# Fitting a minibinder to the sheet of HemS

The surface to be covered on HemS, a hemin transport protein from Enterobacterales, consists mostly of β-strands. It offers an exposed strand edge and a patch of hydrophobic side chains, bordered by charged loops.

Target sequence: MAVSRRSAPSATIWPTGVDNGALAQLLNAAQQAQNEIMIFVSNRGCVQIFTGQIERLLPQNGWLNVFNRRFTLHLIADAIAESWITRKPTKDGIVTSLELFAADGTQIAQLYGQRSEGQPEQTLWREQIAALQTRGIAA

Starting binder, 73 residues: QKLVFVVDDNGRFRFLNDGKVLAEMSFMFDKDGNVLAIFLQFAPGATEDEIEEVYDQIEENFPEEFELFKKLY

Predicted structure:
């Protein structure tokens, strides 16, 4: 069986594959807890960044939808082919992300807990990431 | 219909009033050109009336996408 680690994100000690329901689970957890997160979306060399709380999350008709007053994100749930947790060492400790890829290797989005340089990652974000279901691990 | 499609090479749409960017909308595509995601973000200074006007333009020019942008009832 082919190992899908070739589509794993760059610059991590060891990425962990998670279930493709992870984005919905993570966004729901962040919405419930109201911690601020960051969503990075890369579009042909441009990066668009949302920072804030998730106000409303609605899965509908195959889309996963975020509705904030000044921001919306609409993502086709079945377009997520691989989902990965990354852990990157920094001067401020480990920084953890969820990264999503389409079947052709296109990166759809990266998510982080909001933090300022010089501050450690949110404990709550680490807990939310830790609750995600690892892929390919026997129960 | 004639208004919205200022586009950089990355497919980003900008909604303008008097040269001021009110909102940016991006479509994310896979390598075959299929839509993966839509990202819409308003400028912090956009007023409620301006936000409504942007949604009106989206409804007119992108009616299928507008159904996604409706805040539910």
């Amino acid at each position: 069986m082919a190992v899908s680690r070739r589509s794993a994100p760059s610059a991590t000690i060891w990425p962990t594959g998670v279930d493709n329901g992870a984005l919905a689970q993570l966004l729901n957890a962040a919405q419930q807890a109201q911690n601020e997160i960051m969503i990075f979306v890369s579009n042909r060399g441009c990066v668009q960044i949302f920072t804030g709380q998730i106000e409303r999350l609605l899965p509908q008709n195959g889309w996963l939808n975020v509705f904030n007053r000044r921001f919306t994100l609409h993502l086709i749930a079945d377009a997520i082919a691989e989902s990965w947790i990354t852990r990157k060492p920094t001067k401020d400790g480990i920084v953890t992300s969820l990264e999503l890829f389409a079947a052709d290797g296109t990166q759809i989005a990266q998510l982080y807990g909001q933090r300022s340089e010089g501050q450690p990652e949110q404990t709550l974000w680490r807990e939310q990431i830790a609750a995600l279901q690892t892929r390919g691990i026997a129960a | 219909q004639k208004l919205v499609f200022v586009v950089d090479d990355n497919g980003r749409f900008r909604f303008l009033n008097d040269g001021k960017v009110l909102a940016e909308m991006s479509f994310m595509f896979d390598k075959d050109g299929n839509v993966l995601a839509i990202f819409l973000q308003f400028a912090p200074g956009a007023t409620e009336d301006e936000i409504e006007e942007v949604y009106d333009q989206i409804e007119e020019n992108f009616p299928e996408e507008f159904e996604l942008f409706k805040k539910l009832y």

All structures and outcomes here are computed predictions of how well the interface fits, with no experiment behind them.

The binder's fourth strand pairs with the target's edge from Arg70 to Ile76. Each mutant is compared with the template, the best design so far. Residues belong to the binder unless assigned to the target.

## Mutant 1

Q: What happens with Leu40 to Met and Leu68 to Met?

A: Predicted binding is essentially unchanged, and the template stays. Position 40 bonds to target Thr72 through its backbone, which methionine preserves. On the second helix, Met68 keeps target Trp63 but loses target His74, at no evident cost.

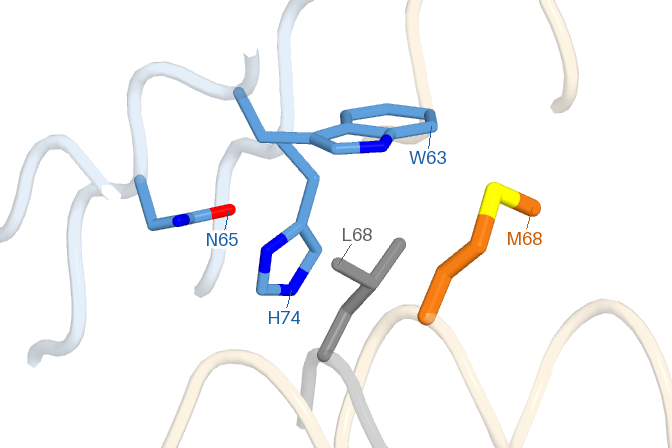
Leu68 to Met beside target Trp63, Asn65 and His74, with the old side chain gray, the new one orange and target residues blue. Dashes in these pictures mark polar contacts in a single prediction; the description keeps to bonds found in a majority of the models.

## Mutant 2

Q: How do Asn10 to Asp, Leu36 to Gln and Leu40 to Val fare?

A: The mutant ranks lower. Loop residue 10 loses its contacts with target Asn43 and Arg44. On the fourth strand, Gln36 leaves target Ala102 and Thr106 for Ala79, while Val40 keeps its backbone bond. A polar amide may suit leucine's niche poorly, though the loop could share the blame.

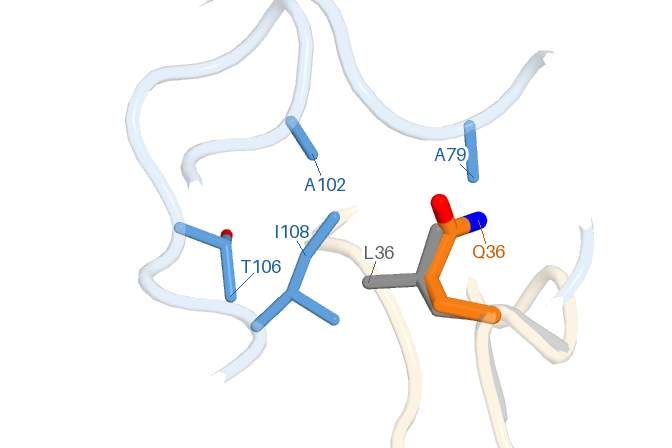
Leu36 to Gln with target Ala79, Ala102, Thr106 and Ile108.

## Mutant 3

Q: What if Leu36 to Gln comes with Asp9 to Gln and Phe42 to Tyr?

A: Predicted binding is reduced. Position 9 has little contact to lose, and Tyr42 meets target Arg70 as phenylalanine does. Gln36 repeats its shift toward target Ala79, making it the likeliest cause.

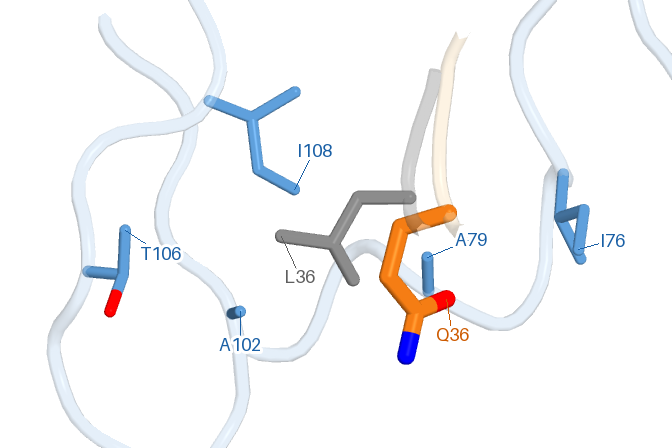
Leu36 to Gln among target Ile76, Ala79, Ala102 and Thr106.

## Mutant 4

Q: Where do Met28 to His and Lys71 to Glu lead?

A: To about the same rank, so neither is kept. On the third strand, His28 adds hydrogen bonds to the target backbone at Ser42 and Gln107, while Glu71 reaches target Leu58. Bonds to target Gln48 and Ile49 disappear elsewhere, perhaps cancelling the gains.

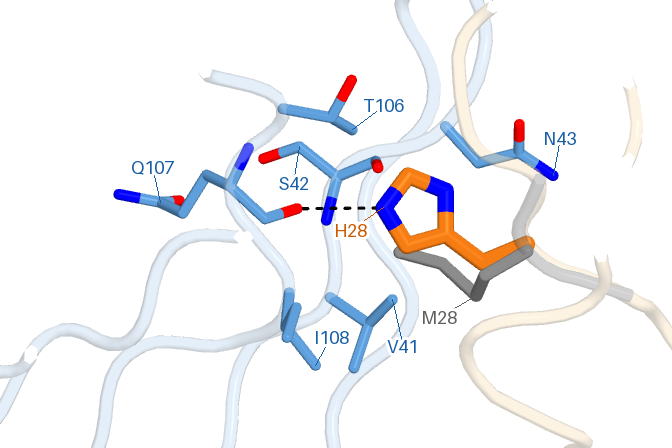
Met28 to His near target Val41, Ser42, Gln107 and Ile108.

## Mutant 5

Q: What follows from Phe39 to Leu, Leu40 to Lys and Ala46 to Lys?

A: The set is predicted to destabilize the complex. In the hydrophobic patch, the smaller Leu39 gains target Leu73 but loses target Ile49 and Phe50. Lys40 leans on target Thr72, yet loop residues 43, 44 and 46 lose their backbone bonds to target Arg70. Either loss could matter, and the lysines may be unwelcome near that arginine.

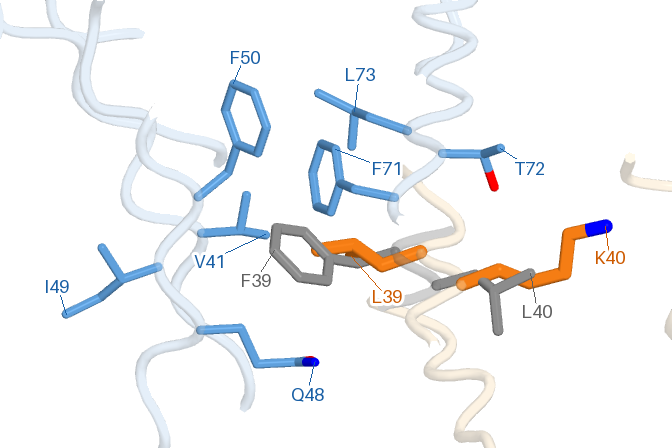
Phe39 to Leu and Leu40 to Lys with target Ile49, Phe50, Thr72 and Leu73.

## Mutant 6

Q: What about Asp8 to Glu, Arg12 to Gln and Phe69 to Ile?

A: The rank holds about level, and the template stands. Positions 8 and 12 only graze the target. Ile69 still rests against target His74, suggesting that this helix contact needs no aromatic ring.

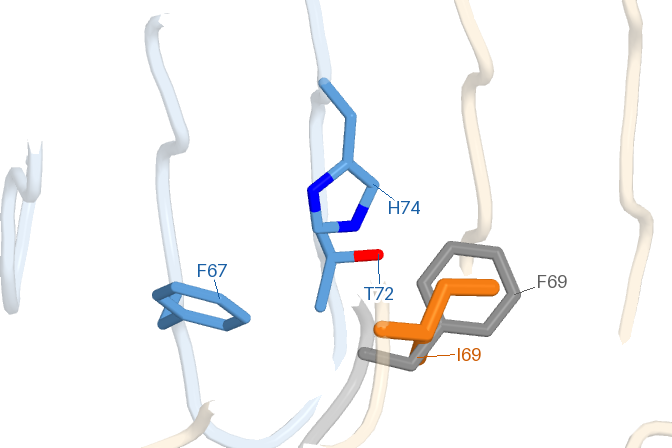
Phe69 to Ile beside target Phe67, Thr72 and His74.

## Mutant 7

Q: How does the complex respond to Leu36 to Lys with Phe42 to Tyr?

A: Predicted binding is sharply reduced. Tyr42 preserves the old contacts, but Lys36 abandons target Ala102 and Thr106 for Ala79, and Lys31 loses its hydrogen bonds to target Asp104. A charge in leucine's largely nonpolar niche plausibly unsettles the adjoining loop too.

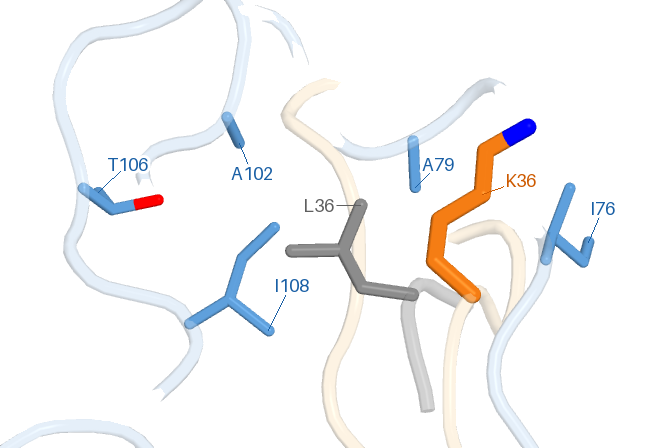
Leu36 to Lys among target Ile76, Ala79, Ala102 and Thr106.

## Mutant 8

Q: What comes of Phe29 to Tyr, Phe39 to Met and Leu72 to Asn?

A: Predicted binding is improved, and this mutant becomes the template. Met39 gives up target Ile49 but adds target Ile39 and Leu73, so a long, flexible chain may fit the patch better than a rigid ring. The backbones of Glu24 and Ser26 also gain bonds to target Gln48. Tyr29 stays marginal, and Asn72 trades target Leu58 for Phe67. No substitution can be credited alone.

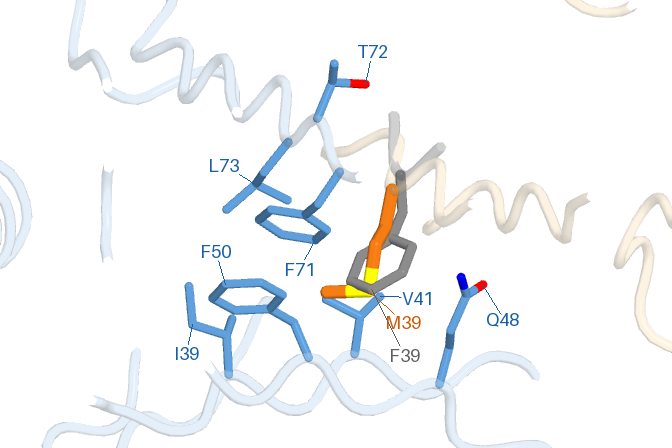
Phe39 to Met with target Ile39, Val41, Phe50, Phe71 and Leu73.

## Mutant 9

Q: How do Leu36 to Met, Gln41 to Asn and Phe42 to Arg compare?

A: They rank far lower. Met36 retains leucine's contacts, which in this template include target Ile108. The shorter Asn41 gains target Gln48 but loses target Phe50 and Phe71, and Met39 also loses target Phe50. Arg42 puts a positive charge against target Arg70, whose bonds to Ala43 and Pro44 vanish. Poorer packing and repulsion may both contribute.

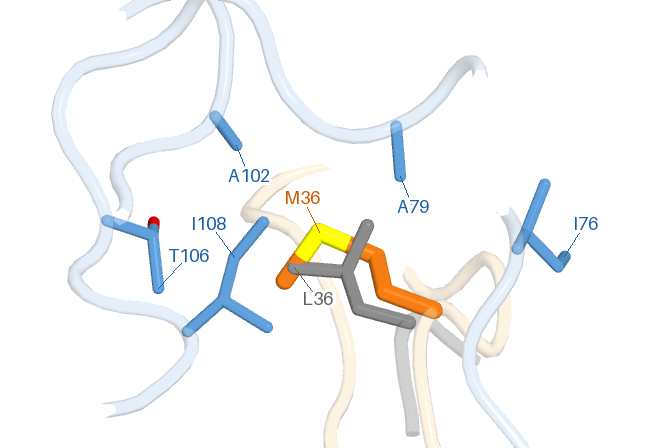
Leu36 to Met near target Ala79, Ala102, Thr106 and Ile108.

## Mutant 10

Q: What is the effect of Asp30 to Trp and Leu40 to Ser?

A: Predicted binding is reduced. Trp30 removes a like charge near target Asp104 and lies against target Ala79, Ala102 and Asp104. However, Leu36 loses target Ala102, possibly through crowding, and Glu24 loses its bond to target Gln48. Ser40 keeps the backbone pairing but may support the strand less well.

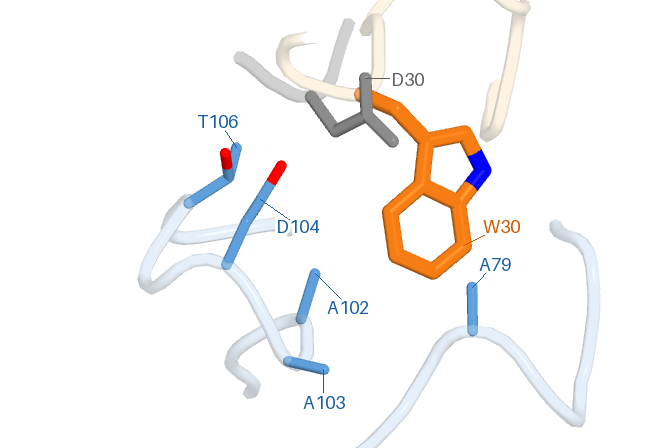
Asp30 to Trp beside target Ala79, Ala102 and Asp104.

## Mutant 11

Q: What do Glu48 to Asp and Tyr73 to Arg do?

A: They leave predicted binding about unchanged and are not adopted. On the first helix, the shorter acid still forms the salt bridge to target Arg69. The terminal residue gives up only glancing contacts.

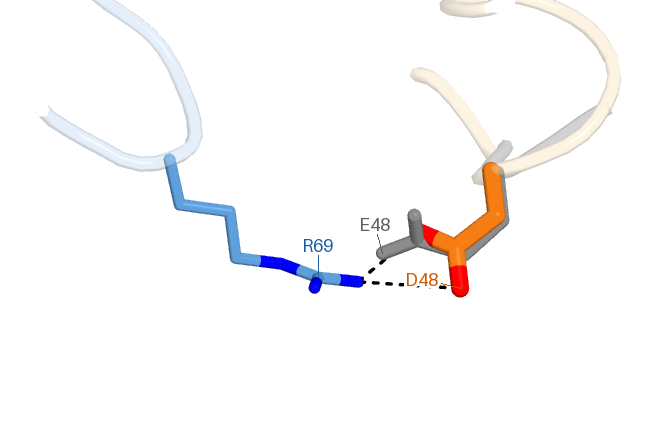
Glu48 to Asp with target Arg69.

## Mutant 12

Q: Where do Asp9 to Arg and Asp30 to Asn rank?

A: Roughly level with the template, which stays. Asn30 removes the like charge beside target Asp104, while Arg9 loses a backbone bond to target Arg44. These effects may offset each other, or both may be small.

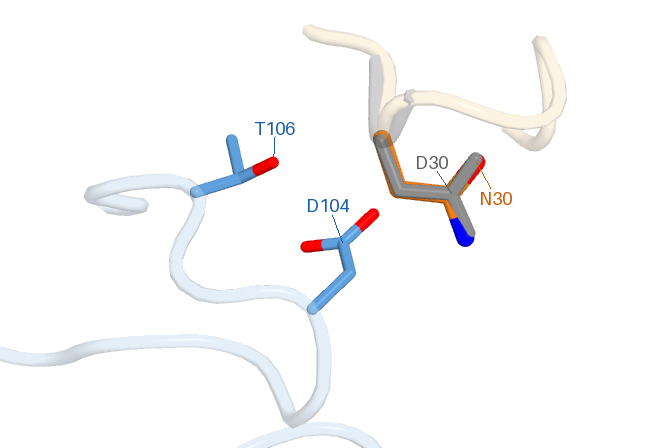
Asp30 to Asn near target Asp104 and Thr106.

## Mutant 13

Q: What happens with Ser26 to Thr and Met28 to Val?

A: The pair is predicted to stabilize the complex and enters the template. Thr26 keeps serine's hydrogen bonds to target Gln48 and, with an extra methyl group, reaches target Val41. Val28 keeps target Val41 while releasing Ser42. Both new residues are β-branched, so they may also steady the third strand.

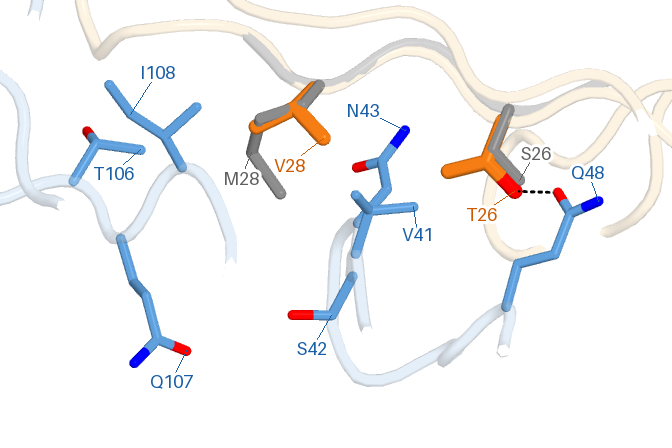
Ser26 to Thr and Met28 to Val with target Val41, Ser42 and Gln48.

## Mutant 14

Q: How do Lys31 to Met, Leu36 to Ile and Phe42 to Tyr fare?

A: Predicted binding is much the same, so the template is retained. Met31 keeps a backbone bond to target Asp104, and Tyr42 keeps target Arg70. The Ile36 side chain exchanges target Ile76, Ala102 and Thr106 for Ala79 but still meets target Ile108. Hydrophobic character may therefore matter more here than leucine's exact contacts.

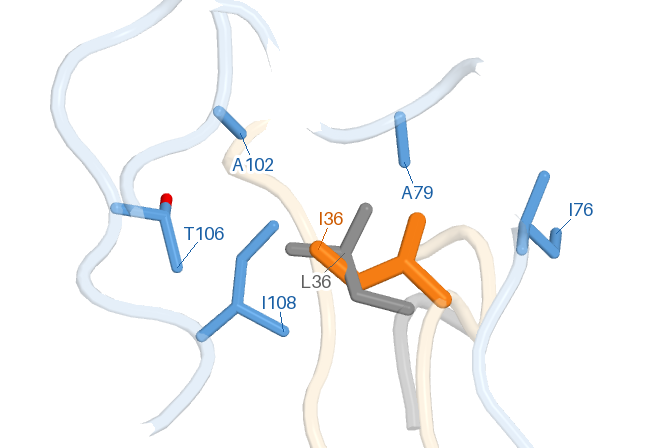
Leu36 to Ile among target Ile76, Ala79, Ala102 and Ile108.

## Mutant 15

Q: What about Arg12 to Lys with Glu48 to Asp?

A: The rank is effectively unchanged, and neither is carried forward. Both conserve charge and contacts. Lys12 still touches target Cys46 and bonds to the backbone of target Val47, while Asp48 pairs with target Arg69.

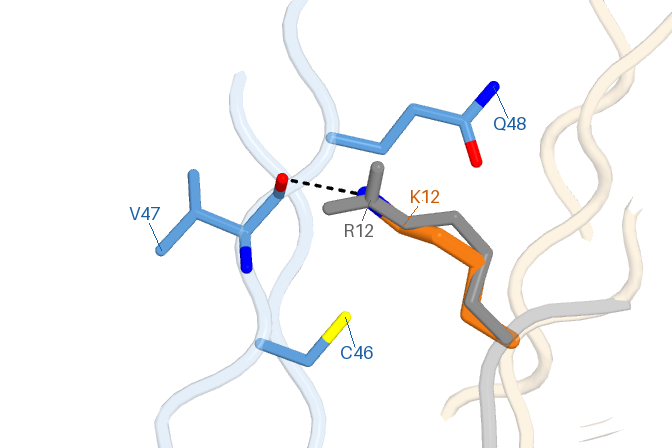
Arg12 to Lys beside target Cys46, Val47 and Gln48.

## Mutant 16

Q: What follows from Val35 to Ala, Leu36 to Lys and Ile38 to Lys?

A: This mutant ranks lower. Position 35 is peripheral, and both lysines keep their backbone pairing. The Lys36 side chain, however, leaves target Ile76, Ala102, Thr106 and Ile108 for Ala79, again suggesting that charge fits this niche poorly.

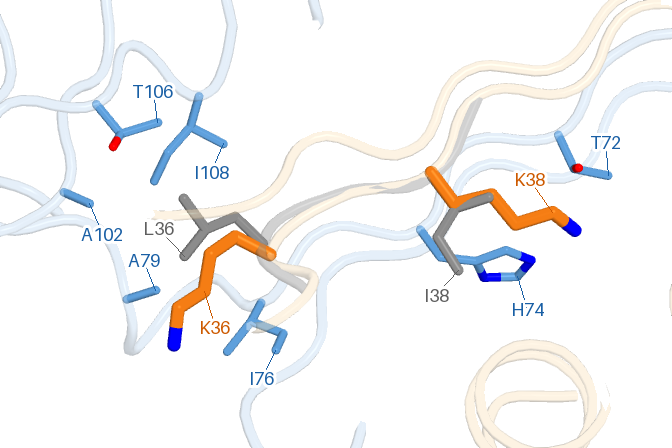
Leu36 to Lys and Ile38 to Lys with target His74, Ile76, Ala79 and Ile108.

## What HemS wants from a binder

The best design is mutant 13, which ranks higher than the start and has a confidently predicted interface. It combines Thr26 and Val28 with Tyr29, Met39 and Asn72 from mutant 8.

Final sequence: QKLVFVVDDNGRFRFLNDGKVLAEMTFVYDKDGNVLAIMLQFAPGATEDEIEEVYDQIEENFPEEFELFKKNY

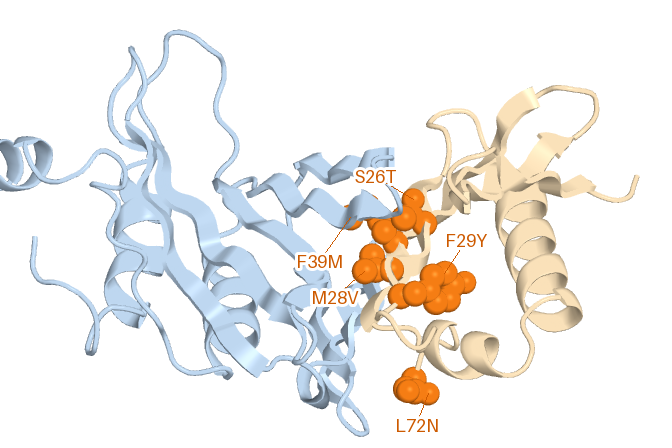
The final complex, with the target pale blue, the binder pale orange and side chains that differ from the start as orange spheres.

The predictions favor a binder strand whose backbone at positions 36, 38, 40 and 42 pairs with the target's edge. That pairing survives even in lower-ranking mutants, so side chains appear to make the difference. The favored ones are leucine or isoleucine at 36, methionine at 39 in the hydrophobic patch, and glutamine at 41, long enough to reach target Phe50 and Phe71.

On the third strand, the predictions favor β-branched Thr26 and Val28 over target Val41, with a hydroxyl for target Gln48. Either acid at 48 serves target Arg69.

They disfavor glutamine or lysine at 36, added positive charge near target Arg70, and Trp30 combined with Ser40. Since every mutant carries several substitutions, each preference at a single position remains an inference.